Q: What is the target, and where is its site?

A: It is a bacterial RecJ-like phosphoesterase. The site combines histidine-rich loops with strands bearing glycines and basic residues. Every structure and binding outcome here is computed, not measured.

Q: The target sequence is: MRGITVTGIPEAITKCISDNQRFVLLTHIHPDGDALGSMFGLADVLESLGKEVFCFVEEPVSQLYAFLPGASRASCDLDALHDFARQVQDKTAVIALDSGDDNRLGKYKDELLAITSLMVIDHHKSHKEYGVCRWVEPSRSSTGEMVYELAMALGVEISYSCAFHLYVAICTDTGSFRFDSTHPRTFEIAAKLLEAGVNPAEISCKIYDNYSVVRLKLLQLVLATLTLYAADQIACIHVTPDMFVASGAAAQDIEGFIDYPRSLQTVKVAVFIKEVQPGNISVSLRAKGECDVAEIAKMFNGGGHRNAAGFRFADKNLAEVRTEVLSVLSQDLGVQLDKTVG

The starting 92-residue minibinder is: RSLYSLLSHNAPLEDIFAYLQDNMFLDDIDVKISYNEDDDTYTVTINGVEKVMDEEEFYDYLLAADEVMQYEGLSLDEALEKVFEYLLAQDN

Structure prediction before any mutation:
Amino acid sequence: MRGITVTGIPEAITKCISDNQRFVLLTHIHPDGDALGSMFGLADVLESLGKEVFCFVEEPVSQLYAFLPGASRASCDLDALHDFARQVQDKTAVIALDSGDDNRLGKYKDELLAITSLMVIDHHKSHKEYGVCRWVEPSRSSTGEMVYELAMALGVEISYSCAFHLYVAICTDTGSFRFDSTHPRTFEIAAKLLEAGVNPAEISCKIYDNYSVVRLKLLQLVLATLTLYAADQIACIHVTPDMFVASGAAAQDIEGFIDYPRSLQTVKVAVFIKEVQPGNISVSLRAKGECDVAEIAKMFNGGGHRNAAGFRFADKNLAEVRTEVLSVLSQDLGVQLDKTVG
Amino acid sequence: RSLYSLLSHNAPLEDIFAYLQDNMFLDDIDVKISYNEDDDTYTVTINGVEKVMDEEEFYDYLLAADEVMQYEGLSLDEALEKVFEYLLAQDN
């Protein structure tokens, strides 16, 4: 390879970049790591070409992504955006990244689309046609990969800042290289980003080691309730309103807690009994493919998928719910419900 | 992690359903969503009213609910109910 592999990039995209001086970059509302990483990564590429860039977001960048070098450059100021675009209107381009639908551009969609003809760079499989020029590659693991390919086609050397942004985009969109969207080229690009100075451990720390202390305190309280049954085949945890008060955590902080009991080697079914508000009890079930928990949930007027299902109770306390759910599970699994841990 | 992200990146159905279960907290909106392996359809039942959807309809339904959550500041339960009621009105 003599430095650049150019495939599938519409000539109109590279011509647009060549012909324009100012760029307004957009992404979908409530942007994630791919959206922000690809937007700020492209901003870095364009600025290395001597272009001026305005990164617009409808709301301030989430604290989860404040560590991005480009986070402070993102602006919610629509008036500033219009002032930026008006200076050289016939040489201003608008590029939307990582948005599969123009309805996802937010409440200012019509004003943003009125600035000039819109260009779109996206990788979503369900992409709905919008924009004047589109570069859509559903086979790519992230829009960040596409920005890398564009930089190569433009002859741009990847700066550290750009590499940081693109690595975050790729890493988050592949689930740290675990999803089926991960291809050999994904790793090849990541290697180049590391050559530019990216430290994977540092980024991994920023992405994954940022849970709140109060969430961790709640997890401690919930894990203390762990009880195993039926030769460690059934694991049960629960949360109560008092635990939320004691930890200072919010209802949303319980996401993913059921994965801890599910991770136990012997466990076929994990049960999470949730009393977030007094008298409001819901149950989540998780299975490892042997038990159809959707069928169990139907027995309690709930539903779901064979490996992840749930249901609610209105007229029972936590102990009654636990007893009833465990009785049904033991019957379905054909096991005796002897408590083994807890 | 958002519903839009899960849907747009083709997350496994297990992860989508885990998200749904982890983010519905209201008692007065009875939402049941089940996947039917035999014919790859999805049954959505809200307050006792049932609608069967194919994969495309279901993903569009969830994306619409996510949009309503974002623009109107509603919970997942409330958004699912609101979009569901809209879909039922269109069946007339």
């Amino acid at each position: 390879m003599r430095g650049i592999t150019v495939t599938g990039i519409p000539e109109a995209i590279t011509k647009c970049i060549s012909d324009n001086q100012r760029f307004v970059l957009l992404t979908h509302i409530h942007p994630d790591g791919d959206a922000l990483g690809s937007m700020f990564g492209l901003a870095d590429v364009l600025e290395s070409l001597g272009k001026e860039v305005f990164c617009f977001v409808e709301e301030p960048v989430s604290q989860l992504y404040a560590f991005l070098p480009g986070a402070s450059r993102a602006s919610c100021d629509l008036d500033a955006l219009h002032d930026f675009a008006r200076q050289v209107q016939d040489k201003t381009a608008v590029i939307a990244l990582d948005s599969g639908d123009d309805n996802r551009l937010g409440k200012y969609k019509d004003e943003l689309l009125a600035i000039t003809s819109l260009m779109v760079i996206d990788h979503h499989k369900s992409h709905k046609e919008y924009g004047v020029c589109r570069w859509v590659e559903p086979s790519r693991s992230s829009t960040g990969e596409m920005v890398y390919e564009l930089a190569m086609a433009l002859g741009v050397e990847i700066s550290y800042s750009c590499a940081f942004h693109l690595y975050v985009a790729i890493c988050t969109d592949t689930g740290s290289f675990r999803f089926d969207s991960t291809h050999p080229r994904t790793f090849e690009i990541a290697a180049k980003l590391l050559e530019a100075g990216v430290n994977p451990a540092e980024i991994s720390c920023k992405i994954y080691d940022n849970y709140s202390v109060v969430r961790l305190k709640l997890l401690q309280l919930v894990l203390a309730t762990l009880t195993l049954y039926a030769a460690d085949q059934i694991a049960c945890i629960h949360v109560t309103p008092d635990m939320f008060v004691a930890s200072g955590a919010a209802a949303q902080d319980i996401e993913g807690f059921i994965d801890y009991p599910r991770s136990l080697q012997t466990v076929k079914v994990a049960v999470f009994i949730k009393e977030v508000q007094p008298g409001n009890i819901s149950v989540s079930l998780r299975a490892k493919g042997e038990c159809d928990v959707a069928e169990i949930a139907k027995m309690f007027n709930g539903g779901g998928h064979r490996n992840a299902a749930g249901f609610r109770f209105a007229d029972k306390n936590l102990a009654e719910v636990r007893t009833e759910v465990l009785s049904v599970l033991s019957q379905d699994l054909g096991v005796q419900l002897d408590k083994t841990v807890g | 992690r958002s519903l839009y992200s899960l849907l747009s990146h083709n997350a496994p159905l297990e992860d989508i359903f885990a998200y749904l279960q982890d983010n519905m907290f209201l008692d007065d909106i009875d939402v049941k969503i089940s996947y039917n392996e035999d014919d790859d359809t999805y049954t959505v039942t809200i307050n006792g009213v049932e609608k069967v959807m194919d994969e495309e309809e279901f993903y569009d339904y969830l994306l619409a609910a996510d949009e309503v959550m974002q623009y109107e500041g509603l919970s997942l339960d409330e958004a699912l109910e609101k979009v569901f009621e809209y879909l039922l009105a269109q069946d007339n």

Is the E37D/D66Q design predicted to bind more strongly than the start, or more weakly?

A: More weakly, with no reliable pose predicted. Originally, the binder's Glu37 in a loop and Asp66 in helix 3 form salt bridges with target Arg306 and Arg104, respectively. Shortening one acid or neutralizing the other could be responsible.

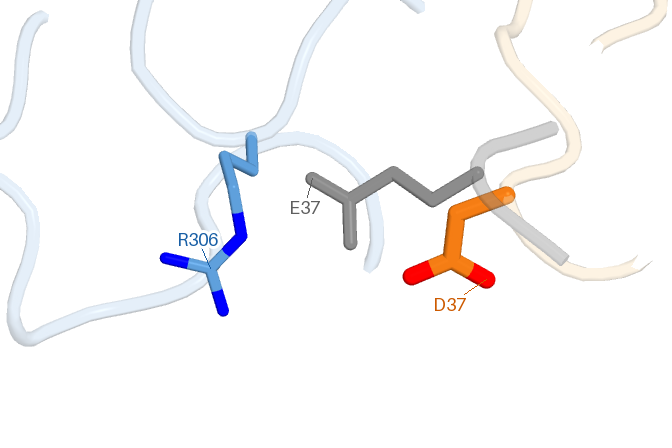
E37D overlaid on the earlier pose near target Arg306, with the old side chain gray, the new one orange and target residues blue. Only one of the repeated predictions is pictured each time, with dashes for its possible hydrogen bonds; the text follows the consensus of the predictions, so the two can differ.

Q: Is E14D a predicted gain in affinity?

A: Yes, a large one. In helix 2, Glu14 pairs with target Arg262 and touches Asn307. Asp14 gives up that salt bridge but hydrogen-bonds to target His305 and Asn307, including the latter's backbone. The shorter acid seems to suit this loop. This design becomes the current lead.

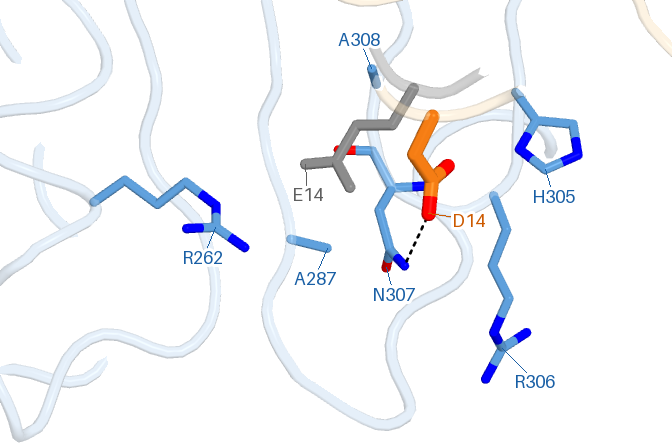
E14D with target Arg262, His305 and Asn307.

Q: In which direction does E67L push predicted binding?

A: Sharply downward, leaving no dependable pose. Glu67, in helix 3, only grazes target Asn103 and Arg104, so its contacts do not explain the loss.

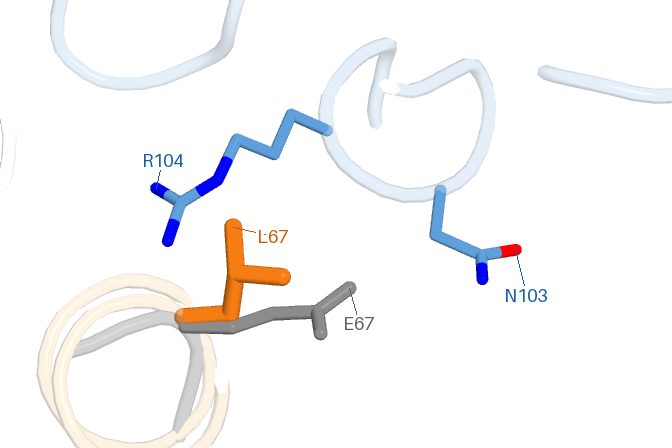
E67L overlaid on the earlier pose near target Asn103 and Arg104.

Q: Is Y4E modelled as stronger or weaker than the current lead?

A: Weaker. Tyr4, in helix 1, rests against target His28, Arg104 and His124 and hydrogen-bonds to the Gly100 backbone. Glu4 offers only a salt bridge to Arg104, and the binder's Ser8 loses its hydrogen bond to His124. Charge pairing apparently cannot replace the ring's broad contact.

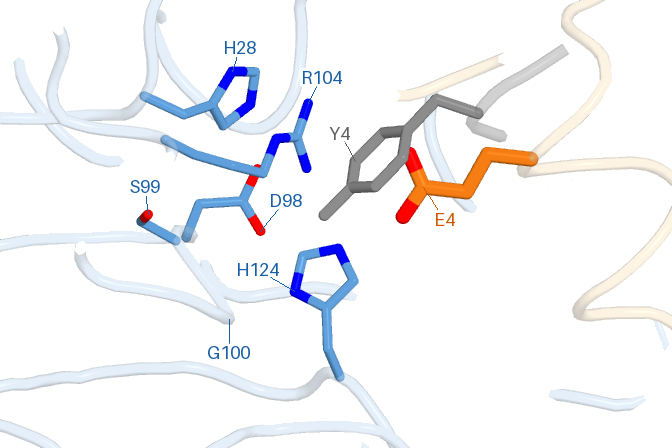
Y4E with target His28, Gly100, Arg104 and His124.

Q: Is I33S/E67A expected to improve affinity?

A: No, predicted affinity falls steeply, and the pose becomes uncertain. Ile33, in strand 1, pairs backbone to backbone with target Gly304, while Glu67 is peripheral. Serine might destabilize the strand, but neither change is isolated.

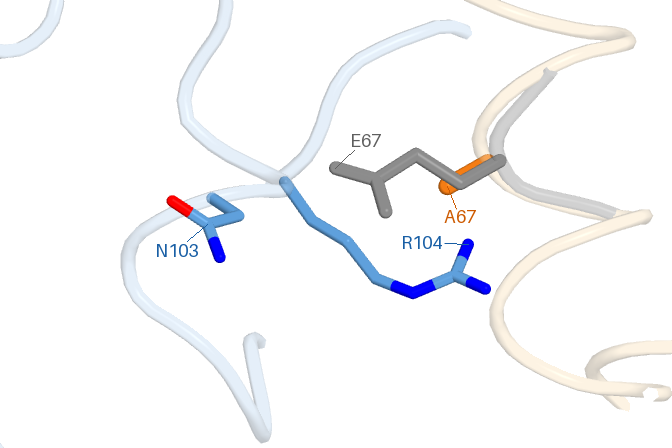
E67A overlaid on the earlier pose near target Asn103 and Arg104.

Q: Which way does D14L/F25Y move computed binding?

A: Far downward, without a trustworthy pose. Leucine cannot make Asp14's side-chain hydrogen bonds. The binder's loop residue Phe25 nestles against target Ser282, Gly310, Phe311 and Arg312, where an added hydroxyl may fit poorly. Either change could be the cause.

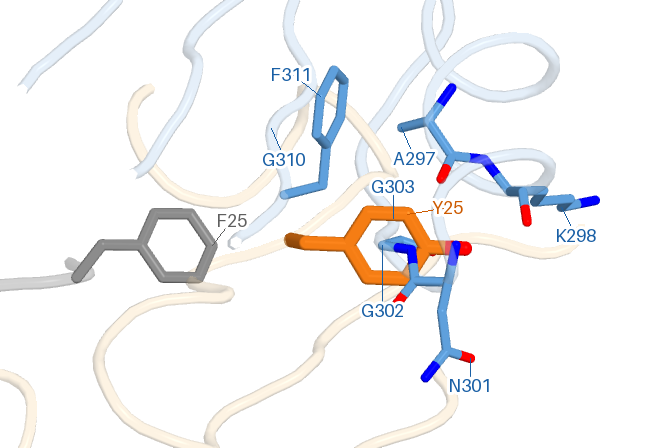
F25Y overlaid on the earlier pose near target Gly310 and Phe311.

Q: Does F17M make a stronger or a weaker predicted binder?

A: A much weaker one, with no reliable placement. Phe17, in helix 2, lies against target Gly304 and His305. A rigid, flat ring probably covers this surface better than flexible methionine.

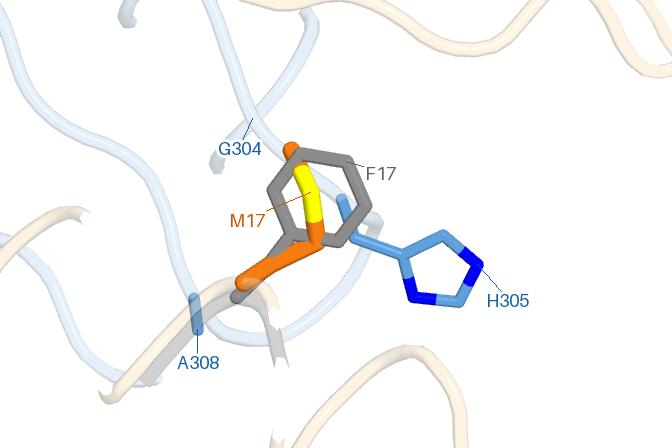
F17M overlaid on the earlier pose near target Gly304 and His305.

Q: Does Q21D/N23H bring a predicted gain in affinity?

A: Yes, it does. In helix 2, Gln21 touches target Ala309 and hydrogen-bonds to Lys274 and Gly310. Asp21 instead bonds to target Ser284 and forms a salt bridge with Arg286. His23 hydrogen-bonds to target Glu255, which Asn23 merely brushes. Either may help, and both carry forward in the current lead.

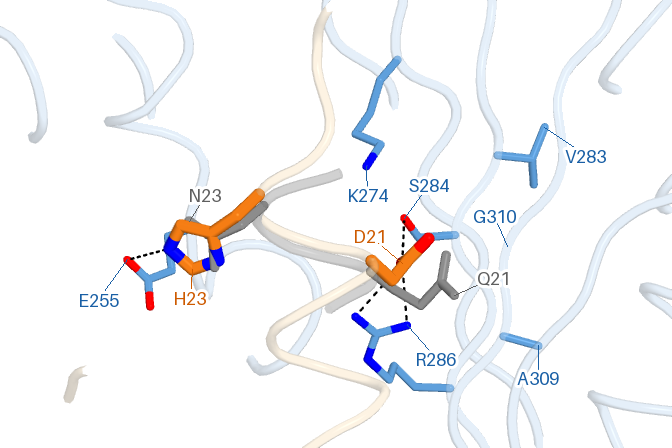
Q21D/N23H with target Glu255, Ser284 and Arg286.

Q: Where does E67I take predicted binding?

A: Downward. Glu67 now sits near the like charge of target Asp101. Ile67 removes that pairing and touches target Arg104, so the contacts do not explain the decline. Given the leucine result too, this position may prefer a polar side chain.

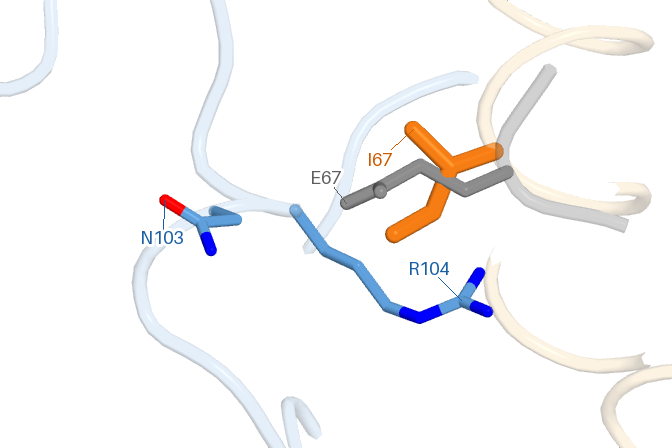
E67I with target Asn103 and Arg104.

Q: Is the D66L design predicted to be stronger or weaker?

A: Far weaker, and its pose is unresolved. Leucine cannot keep Asp66's salt bridge to target Arg104. With no accompanying change, this suggests the charge matters.

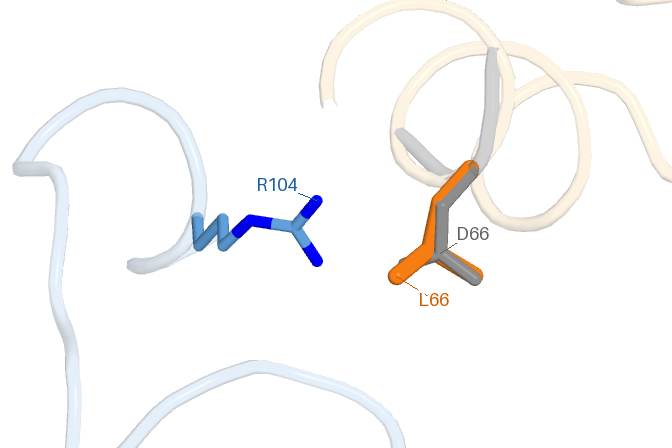
D66L overlaid on the earlier pose near target Arg104.

Q: Does D21F raise modelled affinity?

A: Yes, modelled affinity improves. Phe21 surrenders the salt bridge to target Arg286 but spreads across Gly303, Gly304, Ala308, Ala309 and Gly310, while its backbone hydrogen-bonds to Lys274 and Ser284. These small target residues plausibly leave room for a ring to lie close. This design is now the current lead.

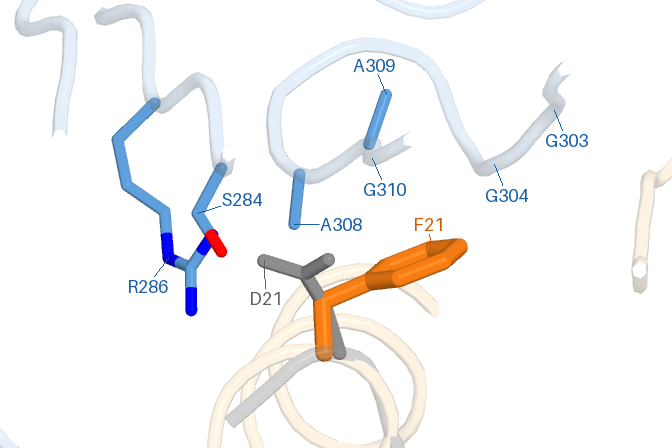
D21F with target Arg286, Gly303, Gly304, Ala309 and Gly310.

Q: In which direction does L13D shift predicted binding?

A: It stays about level. Both side chains touch target His305 from helix 2, although the binder's His9 loses some contact with target Asp173. Hydrophobicity seems unnecessary here. The current lead keeps Leu13.

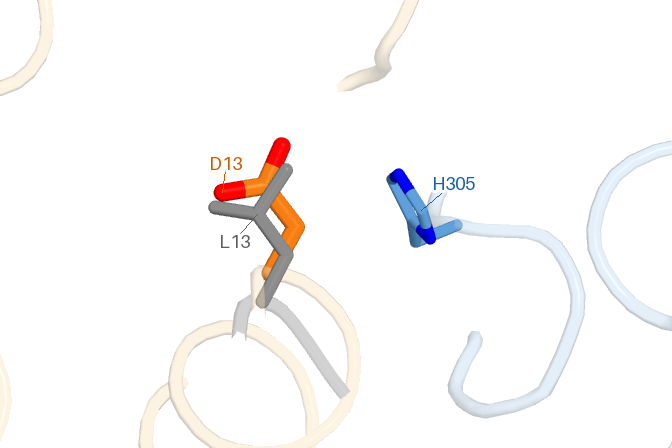
L13D with target His305.

Q: Is F21T/D66Q computed to bind more strongly or more weakly?

A: Much more weakly. Thr21 keeps the backbone hydrogen bonds and adds one to target Arg286, but of the ring's patch it touches only Ala309. Gln66 has no lasting target contact, though the binder's Glu67 takes over the salt bridge to Arg104. Both losses may contribute.

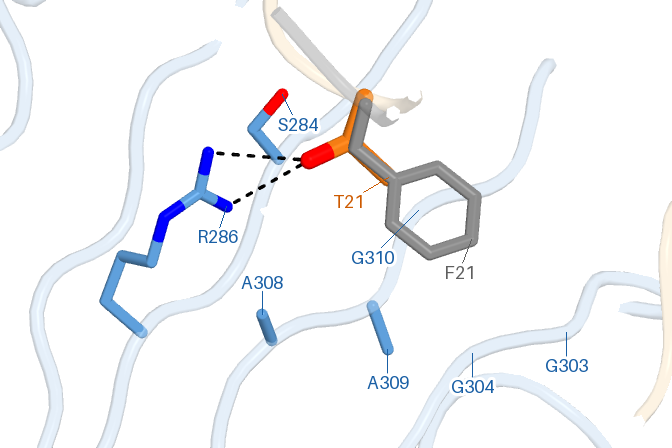
F21T with target Ser284, Arg286 and Ala309.

Q: Is F25M a predicted affinity gain?

A: No, predicted affinity is essentially unchanged. Met25 keeps contact with target Ser282, Gly310 and Phe311, and its backbone hydrogen bond moves from Arg312 to Ser282. Nonpolar bulk appears sufficient. Phe25 stays.

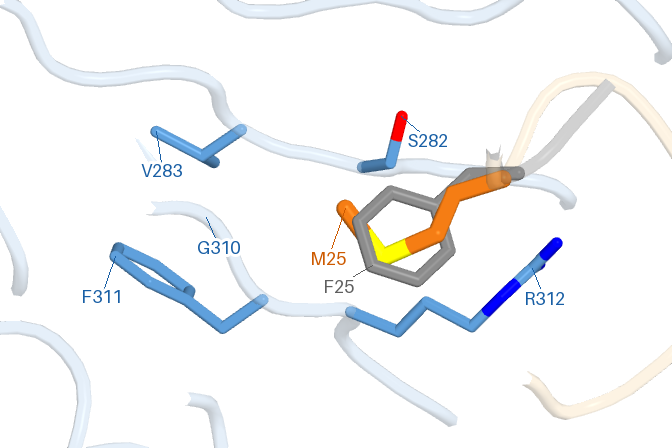
F25M with target Ser282, Gly310, Phe311 and Arg312.

Q: Which way does L26K push modelled binding?

A: Downward. The loop residue Leu26 touches target Ala251, whereas Lys26 makes only a backbone hydrogen bond to Arg312. The binder's Phe25 shifts away from target Ser282, and Phe21 loses its bond to Ser284. Leucine may help seat this loop.

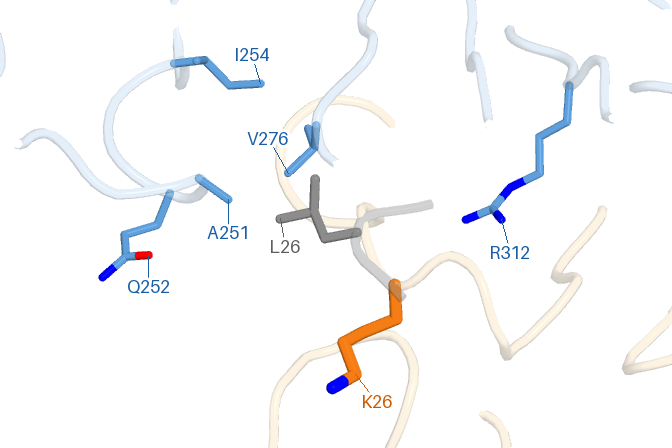
L26K with target Ala251 and Arg312.

Q: Is D22V a stronger or a weaker binder in the predictions?

A: Far weaker, with no convincing pose. Despite lying near target Glu255, Asp22 in helix 2 forms a salt bridge with Arg286 and hydrogen-bonds to the Gly256 backbone. Valine's side chain can do neither, which likely explains the drop.

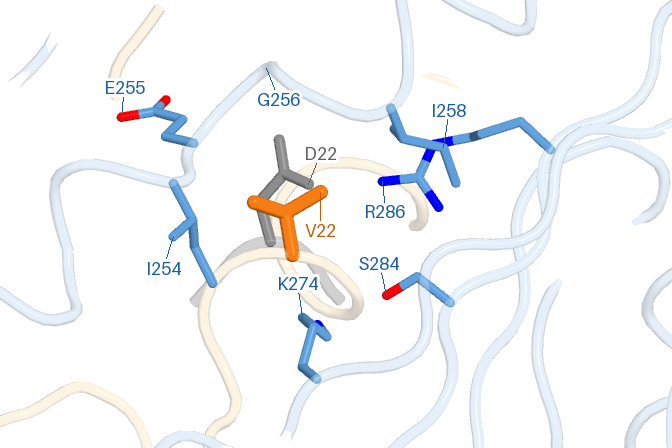
D22V overlaid on the earlier pose near target Glu255, Gly256 and Arg286.

Q: Does F21M increase expected affinity?

A: No, it is predicted to stay about the same. Met21 retains the backbone bonds to target Lys274 and Ser284 and still touches Ala309 and Gly310. The ring is apparently not essential, though the current lead keeps it.

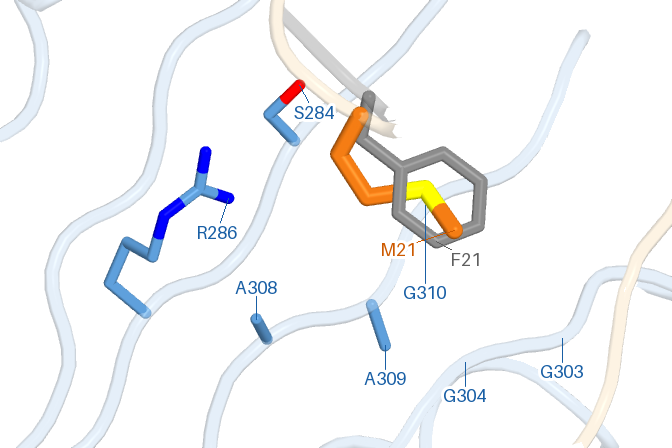
F21M with target Ser284, Ala309 and Gly310.

Q: Which design comes out best overall?

A: The one carrying E14D/Q21F/N23H, predicted to bind far better than the start, with a confidently modelled interface.

Its sequence is: RSLYSLLSHNAPLDDIFAYLFDHMFLDDIDVKISYNEDDDTYTVTINGVEKVMDEEEFYDYLLAADEVMQYEGLSLDEALEKVFEYLLAQDN

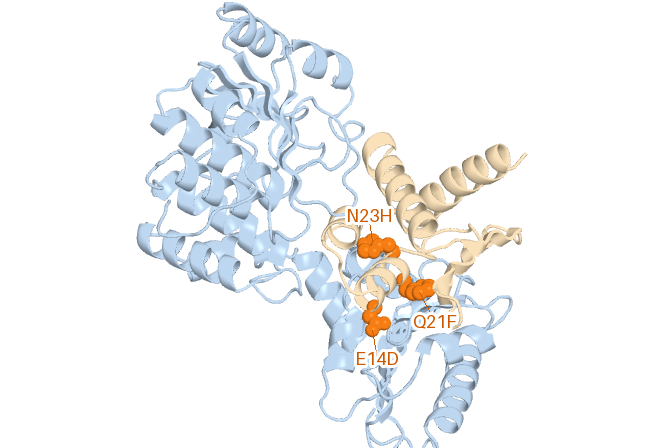
The final complex, with the target pale blue, the binder pale orange and side chains differing from the start as orange spheres.

Q: What does this target want from a binder?

A: The predictions favor well-placed acids: binder Asp14 beside target His305 and Asn307, Asp22 against Arg286, and Asp66 against Arg104. They favor rings at binder positions 4 and 17, phenylalanine or methionine at 21 and 25, and leucine over lysine at 26. Binder position 13 tolerates an acid. The binder's His23 and its strand pairing with target Gly304 belong to the best design, though neither is tested alone.

The predictions disfavor hydrophobic replacements for the binder's Asp22, Asp66 or even the peripheral Glu67. They also caution against trading close contact for charge pairing: at binder positions 4, 14 and 21, the side chain with a salt bridge fares worse than an alternative without one.